# Antibody Fv variants against the response regulator PilH

The target was the bacterial twitching motility two-component system response regulator PilH.

Target sequence: MAAIHTVLIADDSDTQLLHLKSILEAAGYQTITANSGNEAISLSQTLSPDAIMLDIVMEDGDGYKACRTIKKNPETINTPIIMVSSKSNPVDKQWARQLGATDYIVKPYENSEVLEKLQAI

Starting Fv, numbered sequentially along each chain: VH: QVQLVQSGAEVKKPGSSVKVSCKASGGTFSNARISWVRQAPGQGLEYLGEVIPIDDVTNYNKKFKGRVTITADKSTSTAYMELSSLRSEDTAVYYCARHGISDSGKIIPFAYWGQGTMVTVSS VL: DVVMTQSPLSLPVTLGQPASISCRSSQSRLASQLPLLLNWFQQRPGQSPRRLIYKASNRASGVPDRFSGSGSGTDFTLKISRVEAEDVGVYYCMQYVRPPFTFGQGTKLEIK

In silico complex, binder last:
Amino acid sequence: MAAIHTVLIADDSDTQLLHLKSILEAAGYQTITANSGNEAISLSQTLSPDAIMLDIVMEDGDGYKACRTIKKNPETINTPIIMVSSKSNPVDKQWARQLGATDYIVKPYENSEVLEKLQAI
Amino acid sequence: QVQLVQSGAEVKKPGSSVKVSCKASGGTFSNARISWVRQAPGQGLEYLGEVIPIDDVTNYNKKFKGRVTITADKSTSTAYMELSSLRSEDTAVYYCARHGISDSGKIIPFAYWGQGTMVTVSS
Amino acid sequence: DVVMTQSPLSLPVTLGQPASISCRSSQSRLASQLPLLLNWFQQRPGQSPRRLIYKASNRASGVPDRFSGSGSGTDFTLKISRVEAEDVGVYYCMQYVRPPFTFGQGTKLEIK
Repeated sequence: MAAIHTVLIADDSDTQLLHLKSILEAAGYQTITANSGNEAISLSQTLSPDAIMLDIVMEDGDGYKACRTIKKNPETINTPIIMVSSKSNPVDKQWARQLGATDYIVKPYENSEVLEKLQAI
Repeated sequence: QVQLVQSGAEVKKPGSSVKVSCKASGGTFSNARISWVRQAPGQGLEYLGEVIPIDDVTNYNKKFKGRVTITADKSTSTAYMELSSLRSEDTAVYYCARHGISDSGKIIPFAYWGQGTMVTVSS
Repeated sequence: DVVMTQSPLSLPVTLGQPASISCRSSQSRLASQLPLLLNWFQQRPGQSPRRLIYKASNRASGVPDRFSGSGSGTDFTLKISRVEAEDVGVYYCMQYVRPPFTFGQGTKLEIK
């Protein structure tokens, strides 16, 4: 079981992206940042991150489409994906799971919740 | 082996459009990422954008947004780049490229390049 | 846009001597990501660019071991330990961190 060192994080809000980046880097992870779902898909293929965290609502490809596309590609199908969303509805969580997401974090989140989800992989 | 073969040179008038093709062979096309880069005579390299054919995912250099369209046809393993509203400064060699995978399984960005397509825009 | 600045832009070198090309990013906020996504390409006269170095220091397959890449933060270097005649051409760094992906201006290496 390979350890998680490099995490791709995707959010079209610079403020939220920097917040998540600071949490992960303080815990010793390296981060790759993306501002859209399409960008996250592109970077997942070129940089082969150990894990991916996707905000669901993004311009230029939403997080669900990004998750589906990453999980369809044989080069990235095995990369764990954690969805991040303000939506807590069980239907949304079930849909994420059906698209191949590994886990789901509801905003607002605690720093410890982020780190626990990555450690659980 | 991965090979990228581009369509032939074109001469265009200002205000028209050009569509360059890039036919891929070797490797799997649907999950490949095809990028487009141009080089004006005596100048450096400039990224235009990319397509990932599996779900038609595109990313564009916003300098060209509204003028460039990048597409893929999985049935023919061919990517296309269309540039509209041509100007004389669009005269360049246009390249397609895709990444490769090293012997150790690492991704190598822009590892394979097409031969280039000269597009000349003149009045 | 992220500007990648190469130095020197023209590099005449005596055959058999070392050569060194620097590449710097305009954006210090990318310093932790750039080593993961910094690439070098060679373009020989009349040819398409070809891969040399990826992830700042990894040689691509088929690239001679006289080529090496190094650097961290926003500052990166391509070195050729002993220049050969076949090394003539233009060398480009490229960042693959933030769209639009950008190349340095190029460094023209010539034998003097």

All structures and changes in binding described here were predicted by computation, and none was measured.

Round 1. VH p.Ile54Tyr, p.His99Leu and p.Ile107Ser were introduced together. VH Ile54 had rested against PilH Lys72 and VH Ile107 against PilH Gln45 and Thr46, while VH His99 had no steady partner. The modelled interaction got weaker, and the starting design remained the incumbent. The variant could not be placed reliably on the target. Lost isoleucine packing may have contributed, but the three effects could not be separated.

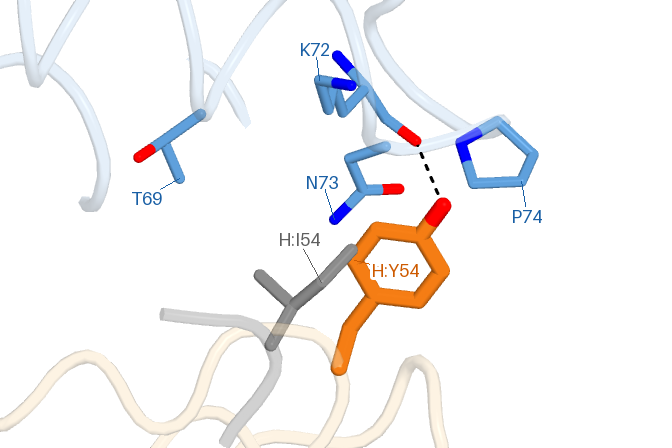
VH p.Ile54Tyr near PilH Thr69, Lys72, Asn73 and Pro74, with the old side chain gray, the new one orange and target residues blue. These views use one predicted model apiece and draw its polar contacts as dashes; only those that persist from model to model count as bonds in the text.

Round 2. VH p.Asn31Pro was paired with VL p.Tyr96Lys, replacing residues that lay against PilH Pro74 and Thr46, respectively. The pair was predicted to weaken binding and was dropped. No dependable binding geometry emerged. Proline may have constrained CDR-H1, or lysine may have brought a charge into a site better suited to nonpolar packing.

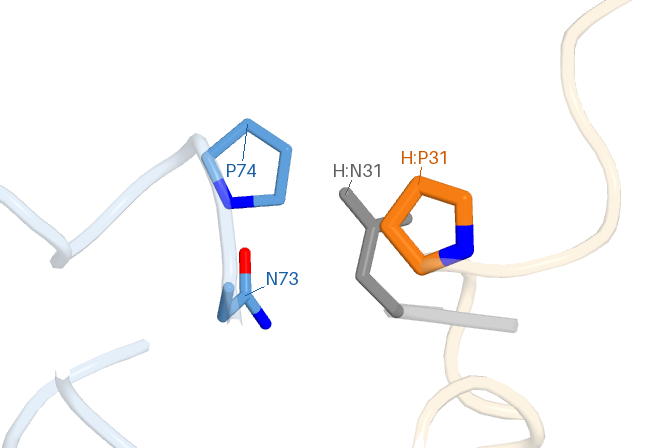
VH p.Asn31Pro beside PilH Asn73 and Pro74.

Round 3. VH p.Ala32Tyr enlarged a CDR-H1 residue that had no consistent contact with the target. The variant was expected to be a weaker binder, so the incumbent stayed. Its placement was uncertain, leaving no contacts to explain why tyrosine fared poorly in this background.

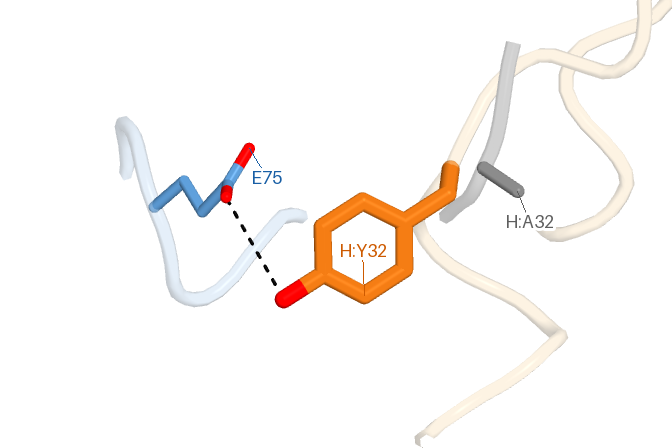
VH p.Ala32Tyr beside PilH Glu75.

Round 4. VH p.Asn31Ser shortened the residue touching PilH Pro74, and VL p.Tyr96Phe removed the hydroxyl from the ring against PilH Thr46. The modelled interaction got stronger, and both mutations were carried forward. VH Ser31 only grazed PilH Asn73 and Pro74, while VL Phe96 kept the packing. Hydrogen bonds appeared from VH Arg33 to PilH Thr46 and from VL Gln33 to the backbone of PilH Thr31. A less polar neighbor may have suited PilH Thr46, although neither mutation was tested alone.

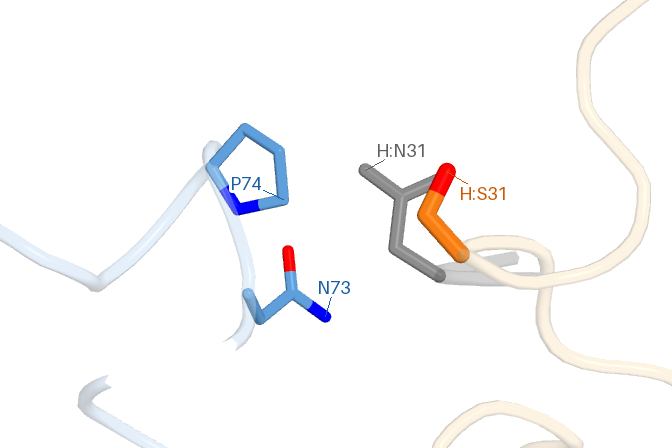
VH p.Asn31Ser with PilH Asn73 and Pro74.

Round 5. VH p.Asp55Thr replaced a CDR-H2 aspartate that formed salt bridges with PilH Arg68 and Lys72 and a hydrogen bond with PilH Thr69. It was predicted to weaken binding and was not retained. The complex could not be modelled with confidence. The likely cause was the loss of negative charge facing this basic patch, which a neutral threonine could not supply.

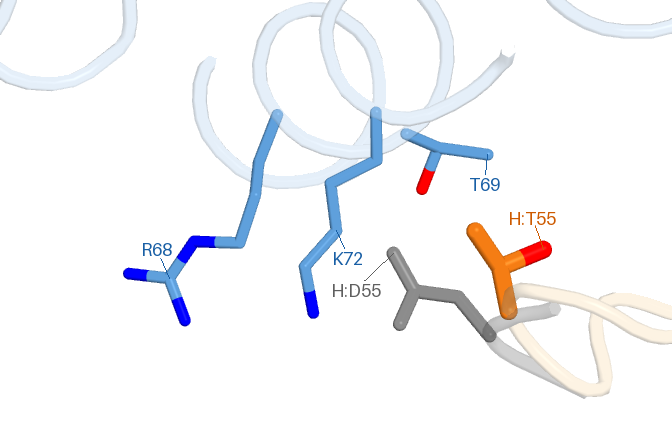
VH p.Asp55Thr with PilH Arg68, Thr69 and Lys72.

Round 6. VL p.Phe96Leu exchanged the CDR-L3 ring against PilH Thr46 for a smaller, aliphatic side chain. The variant was expected to be a much stronger binder and became the incumbent. VL Leu96 still touched PilH Thr46, and VH Arg33 moved its packing there from PilH Ser42. The backbone of VH Ser31 gained hydrogen bonds to PilH Gln45 and Asn73, while VL Gln33 lost its bond to PilH Thr31. Leucine probably fitted this helix better than a rigid ring, letting nearby loops settle.

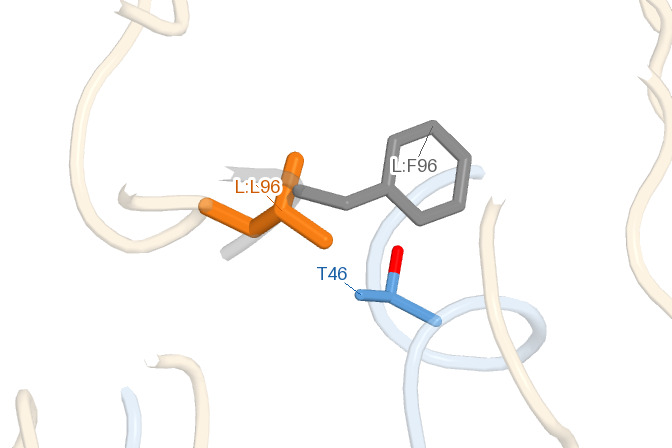
VL p.Phe96Leu next to PilH Thr46.

Round 7. VH p.Ser31Gly was combined with VH p.Ile52Asp. The serine had made backbone hydrogen bonds to PilH Gln45 and Asn73 and touched PilH Glu75, and the isoleucine had rested on PilH Ile41. The modelled interaction got much weaker, and both mutations were discarded. No reliable complex was obtained. A carboxylate beside nonpolar PilH Ile41 was a plausible cause, though glycine may also have loosened CDR-H1.

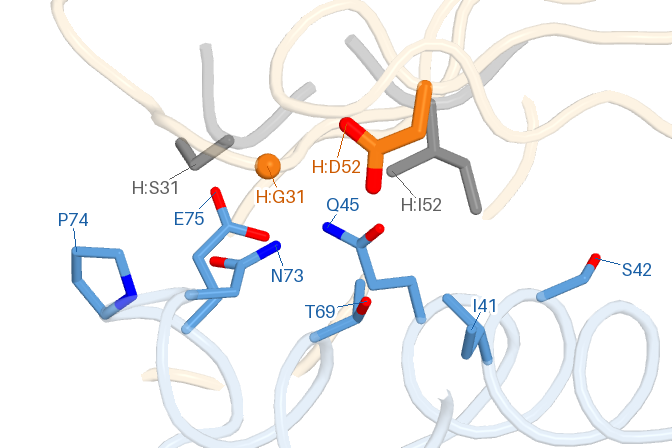
VH p.Ser31Gly and p.Ile52Asp, overlaid on the earlier design's pose, near PilH Ile41, Gln45, Asn73 and Glu75.

Round 8. VL p.Pro99Leu altered a CDR-L3 residue lying against PilH Glu39. The mutation was predicted to strengthen binding and was carried forward. Leucine kept that contact and added a backbone hydrogen bond to the same glutamate, plausibly because it has the amide hydrogen that proline lacks. Elsewhere, VH Ser31 bonded to PilH Glu75, and VL Arg29 and Leu30 reached PilH Leu18 and Asp14, although VH Ile107 and VL Gln33 lost contacts.

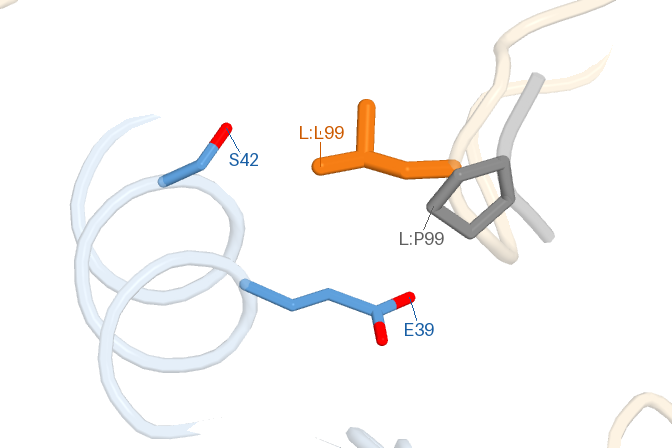
VL p.Pro99Leu near PilH Glu39 and Ser42.

Round 9. VL p.Phe101Arg substituted a charged side chain for the CDR-L3 ring that covered PilH Leu43 and Thr46. The result was expected to be a much weaker binder, and the incumbent stood. Arginine formed a hydrogen bond to PilH Ser42, but the Fv shifted and VH Ser31 lost its bonds to PilH Gln45 and Glu75. The new polar contact apparently could not replace hydrophobic packing on the helix.

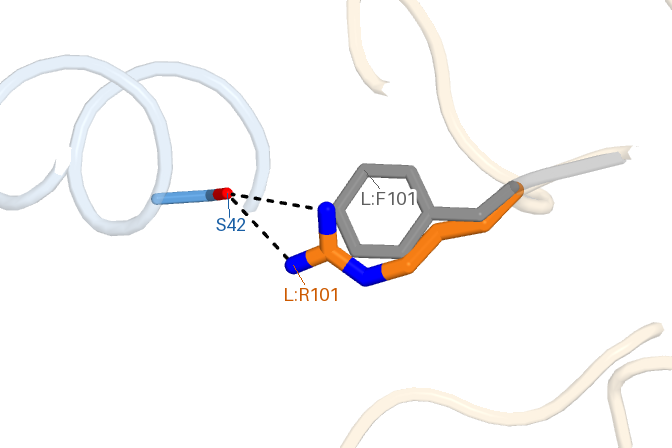
VL p.Phe101Arg beside PilH Ser42, with the earlier binder overlaid on the variant's pose.

Round 10. VH p.Asp55Glu lengthened the acidic residue that, in the incumbent, bonded to PilH Thr69 and paired with PilH Lys72. Predicted binding was essentially unchanged, and aspartate was kept. Glutamate formed salt bridges with both PilH Arg68 and Lys72 but lacked the hydrogen bond to the threonine. Together with round 5, this suggested that charge mattered more here than length.

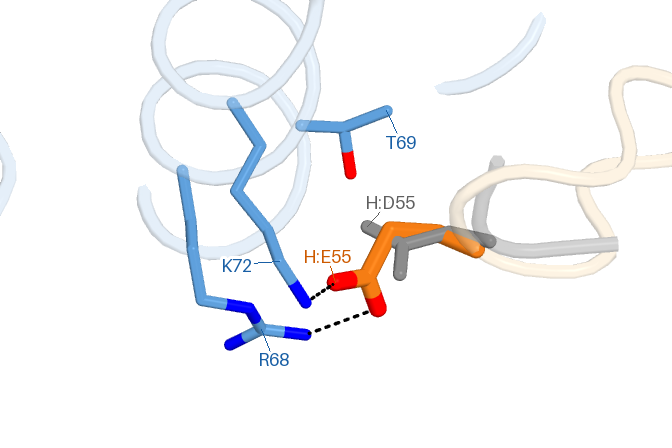
VH p.Asp55Glu with PilH Arg68, Thr69 and Lys72.

Round 11. VH p.Ile52Phe placed an aromatic ring at the CDR-H2 position touching PilH Ile41. The modelled interaction stayed about as strong, so the incumbent remained. Phenylalanine spread across PilH Ile41, Ser42 and Gln45, while VH Arg33 and His99 gained hydrogen bonds to the latter two, respectively. The site seemed to tolerate a larger hydrophobic residue without benefiting from the added contacts.

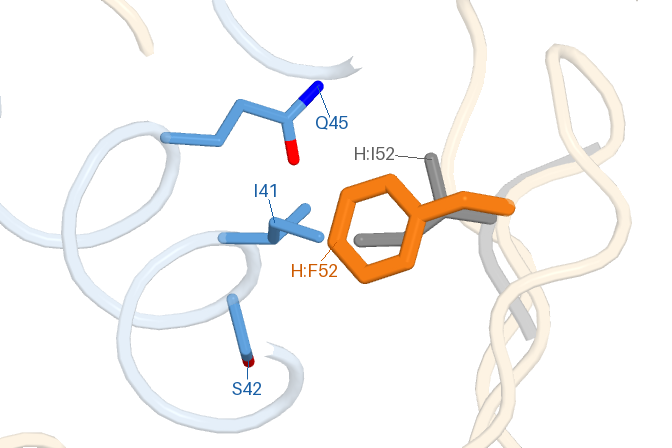
VH p.Ile52Phe alongside PilH Ile41, Ser42 and Gln45.

Round 12. VH p.Ser31Asn and p.Arg33Ala replaced the serine bonded to PilH Gln45, Asn73 and Glu75 and the arginine bonded to PilH Thr46. The variant was expected to bind about as well as the incumbent and was not adopted. VH Asn31 kept the backbone bonds but not the bond to PilH Glu75, and the backbone of VH Ala33 bonded to PilH Gln45. New contacts from VL Ser32 and Gln33 may have offset the losses.

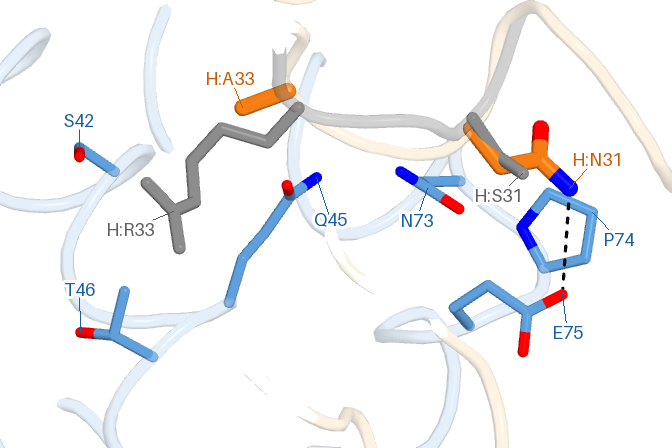
VH p.Ser31Asn and p.Arg33Ala near PilH Gln45, Thr46, Asn73 and Glu75.

Round 13. VH p.Ser31Asn, p.Ala32Tyr and p.Arg33Ala were made together. The serine and arginine had the partners just described, and VH Ala32 only brushed PilH Gln45. Little change in binding was predicted, leaving the incumbent in place. VH Asn31 and Ala33 made the same backbone bonds as in round 12. VH Tyr32 lay against PilH Glu75 and bonded to it, while VH His99 and Ile101 lost contact with that residue, suggesting an exchange of partners with no net gain.

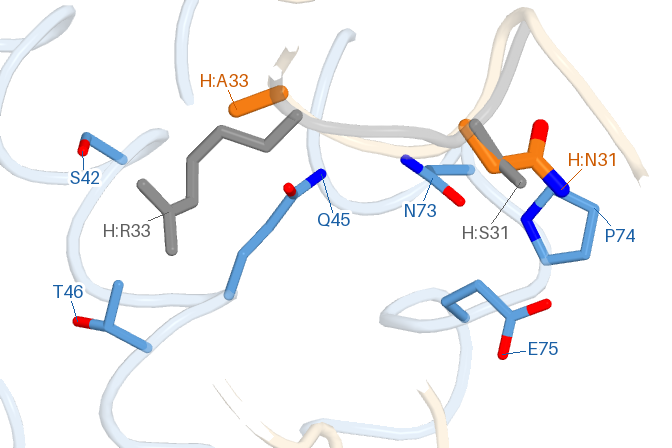
VH p.Ser31Asn and p.Arg33Ala with PilH Ser42, Gln45, Thr46, Asn73, Pro74 and Glu75.

Round 14. VH p.Arg33Pro removed the side chain that both touched and bonded to PilH Thr46. The modelled interaction was of similar strength, and arginine was retained. Proline rested on PilH Gln45, and VH His99 switched its hydrogen bond from PilH Glu75 to Thr46. This substitution of one partner for another may have made the arginine dispensable.

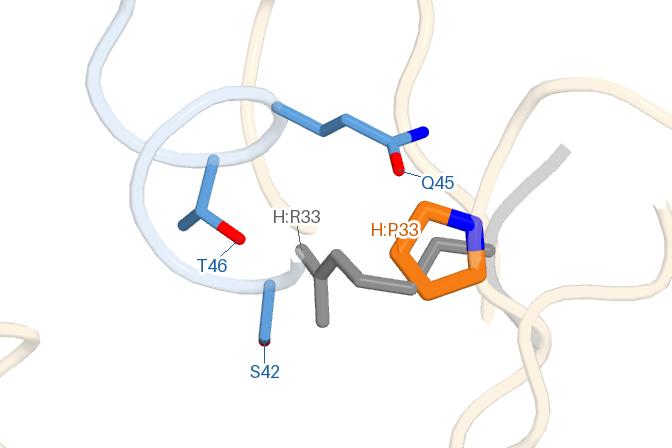
VH p.Arg33Pro near PilH Ser42, Gln45 and Thr46.

Round 15. VL p.Arg98Tyr replaced a CDR-L3 arginine that made hydrogen bonds to PilH Thr33 and Asn35 and a salt bridge with PilH Glu39. The mutation was predicted to weaken binding and was set aside. Tyrosine made only glancing contact with PilH Thr33. New contacts from VH Ile107 to PilH Thr46, Leu47 and Ser48 apparently did not make up for the lost charge pair and hydrogen bonds.

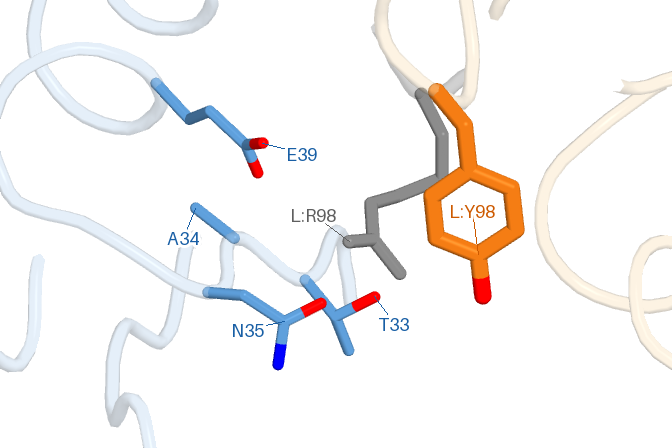
VL p.Arg98Tyr with PilH Thr33, Ala34, Asn35 and Glu39.

Round 16. VH p.Ser31Asn and p.Ala32Tyr were combined with VL p.Leu37Gly. The serine had bonded to PilH Gln45, Asn73 and Glu75, the alanine had grazed PilH Gln45, and the CDR-L1 leucine had rested on PilH Leu47. The modelled interaction got stronger, making this variant the incumbent. VH Asn31 touched PilH Pro74 and bonded through its backbone to PilH Asn73, VH Tyr32 lay against PilH Glu75, and VL Gly37 scarcely reached PilH Leu47. VH Arg33 gained hydrogen bonds to PilH Ser42. Removing the leucine may have let the Fv accommodate the tyrosine differently than in rounds 3 and 13, but no single mutation could be credited.

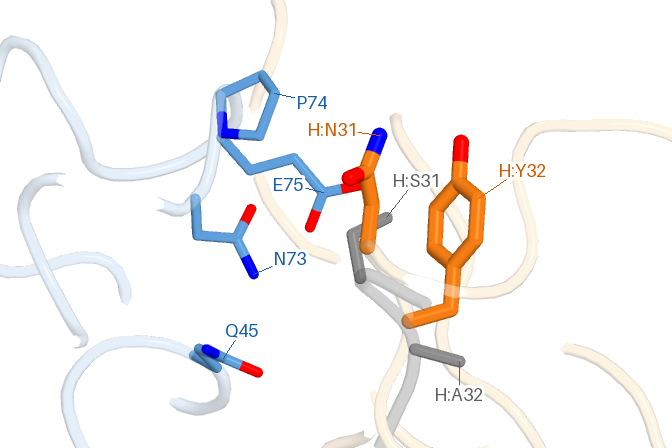
VH p.Ser31Asn and p.Ala32Tyr near PilH Gln45, Asn73, Pro74 and Glu75.

The round 16 variant was the best overall and was expected to be a much stronger binder than the starting Fv, with a confidently modelled interface. It carried VH p.Ala32Tyr and VL p.Leu37Gly, p.Tyr96Leu and p.Pro99Leu, while VH position 31 had returned to asparagine.

Final Fv: VH: QVQLVQSGAEVKKPGSSVKVSCKASGGTFSNYRISWVRQAPGQGLEYLGEVIPIDDVTNYNKKFKGRVTITADKSTSTAYMELSSLRSEDTAVYYCARHGISDSGKIIPFAYWGQGTMVTVSS VL: DVVMTQSPLSLPVTLGQPASISCRSSQSRLASQLPLGLNWFQQRPGQSPRRLIYKASNRASGVPDRFSGSGSGTDFTLKISRVEAEDVGVYYCMQLVRLPFTFGQGTKLEIK

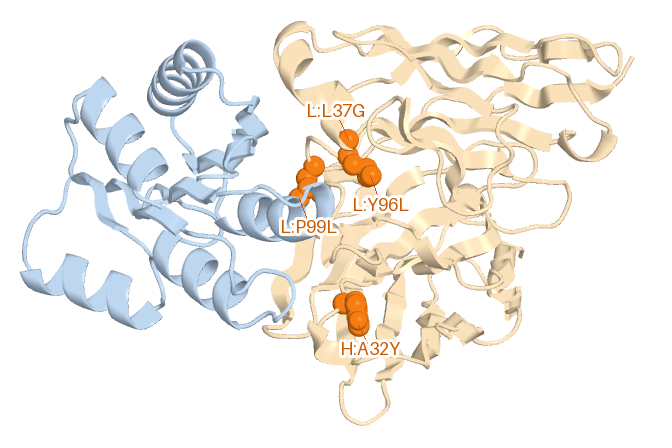
The final complex, with PilH pale blue, the Fv pale orange and side chains that differ from the start as orange spheres.

Overall, the predictions favored nonpolar packing on the PilH helix bearing Ile41, Leu43 and Thr46, flanked by complementary charges. On that helix they preferred leucine to an aromatic ring at VL 96, phenylalanine to arginine at VL 101, and leucine to proline at VL 99, where the backbone could bond to PilH Glu39. Either isoleucine or phenylalanine served at VH 52. On the flanks they favored an acidic residue at VH 55, facing PilH Arg68 and Lys72, and arginine at VL 98, facing PilH Thr33 and Glu39.

The predictions were more permissive in CDR-H1. VH 31 accepted asparagine or serine, and VH 33 tolerated alanine or proline, while tyrosine at VH 32 was favored only in the combination that included glycine at VL 37. They argued against removing the charge at VH 55 or VL 98 and against introducing one at VL 101. Charged residues at VH 52 and VL 96 also appeared best avoided, although each was tested only alongside another mutation.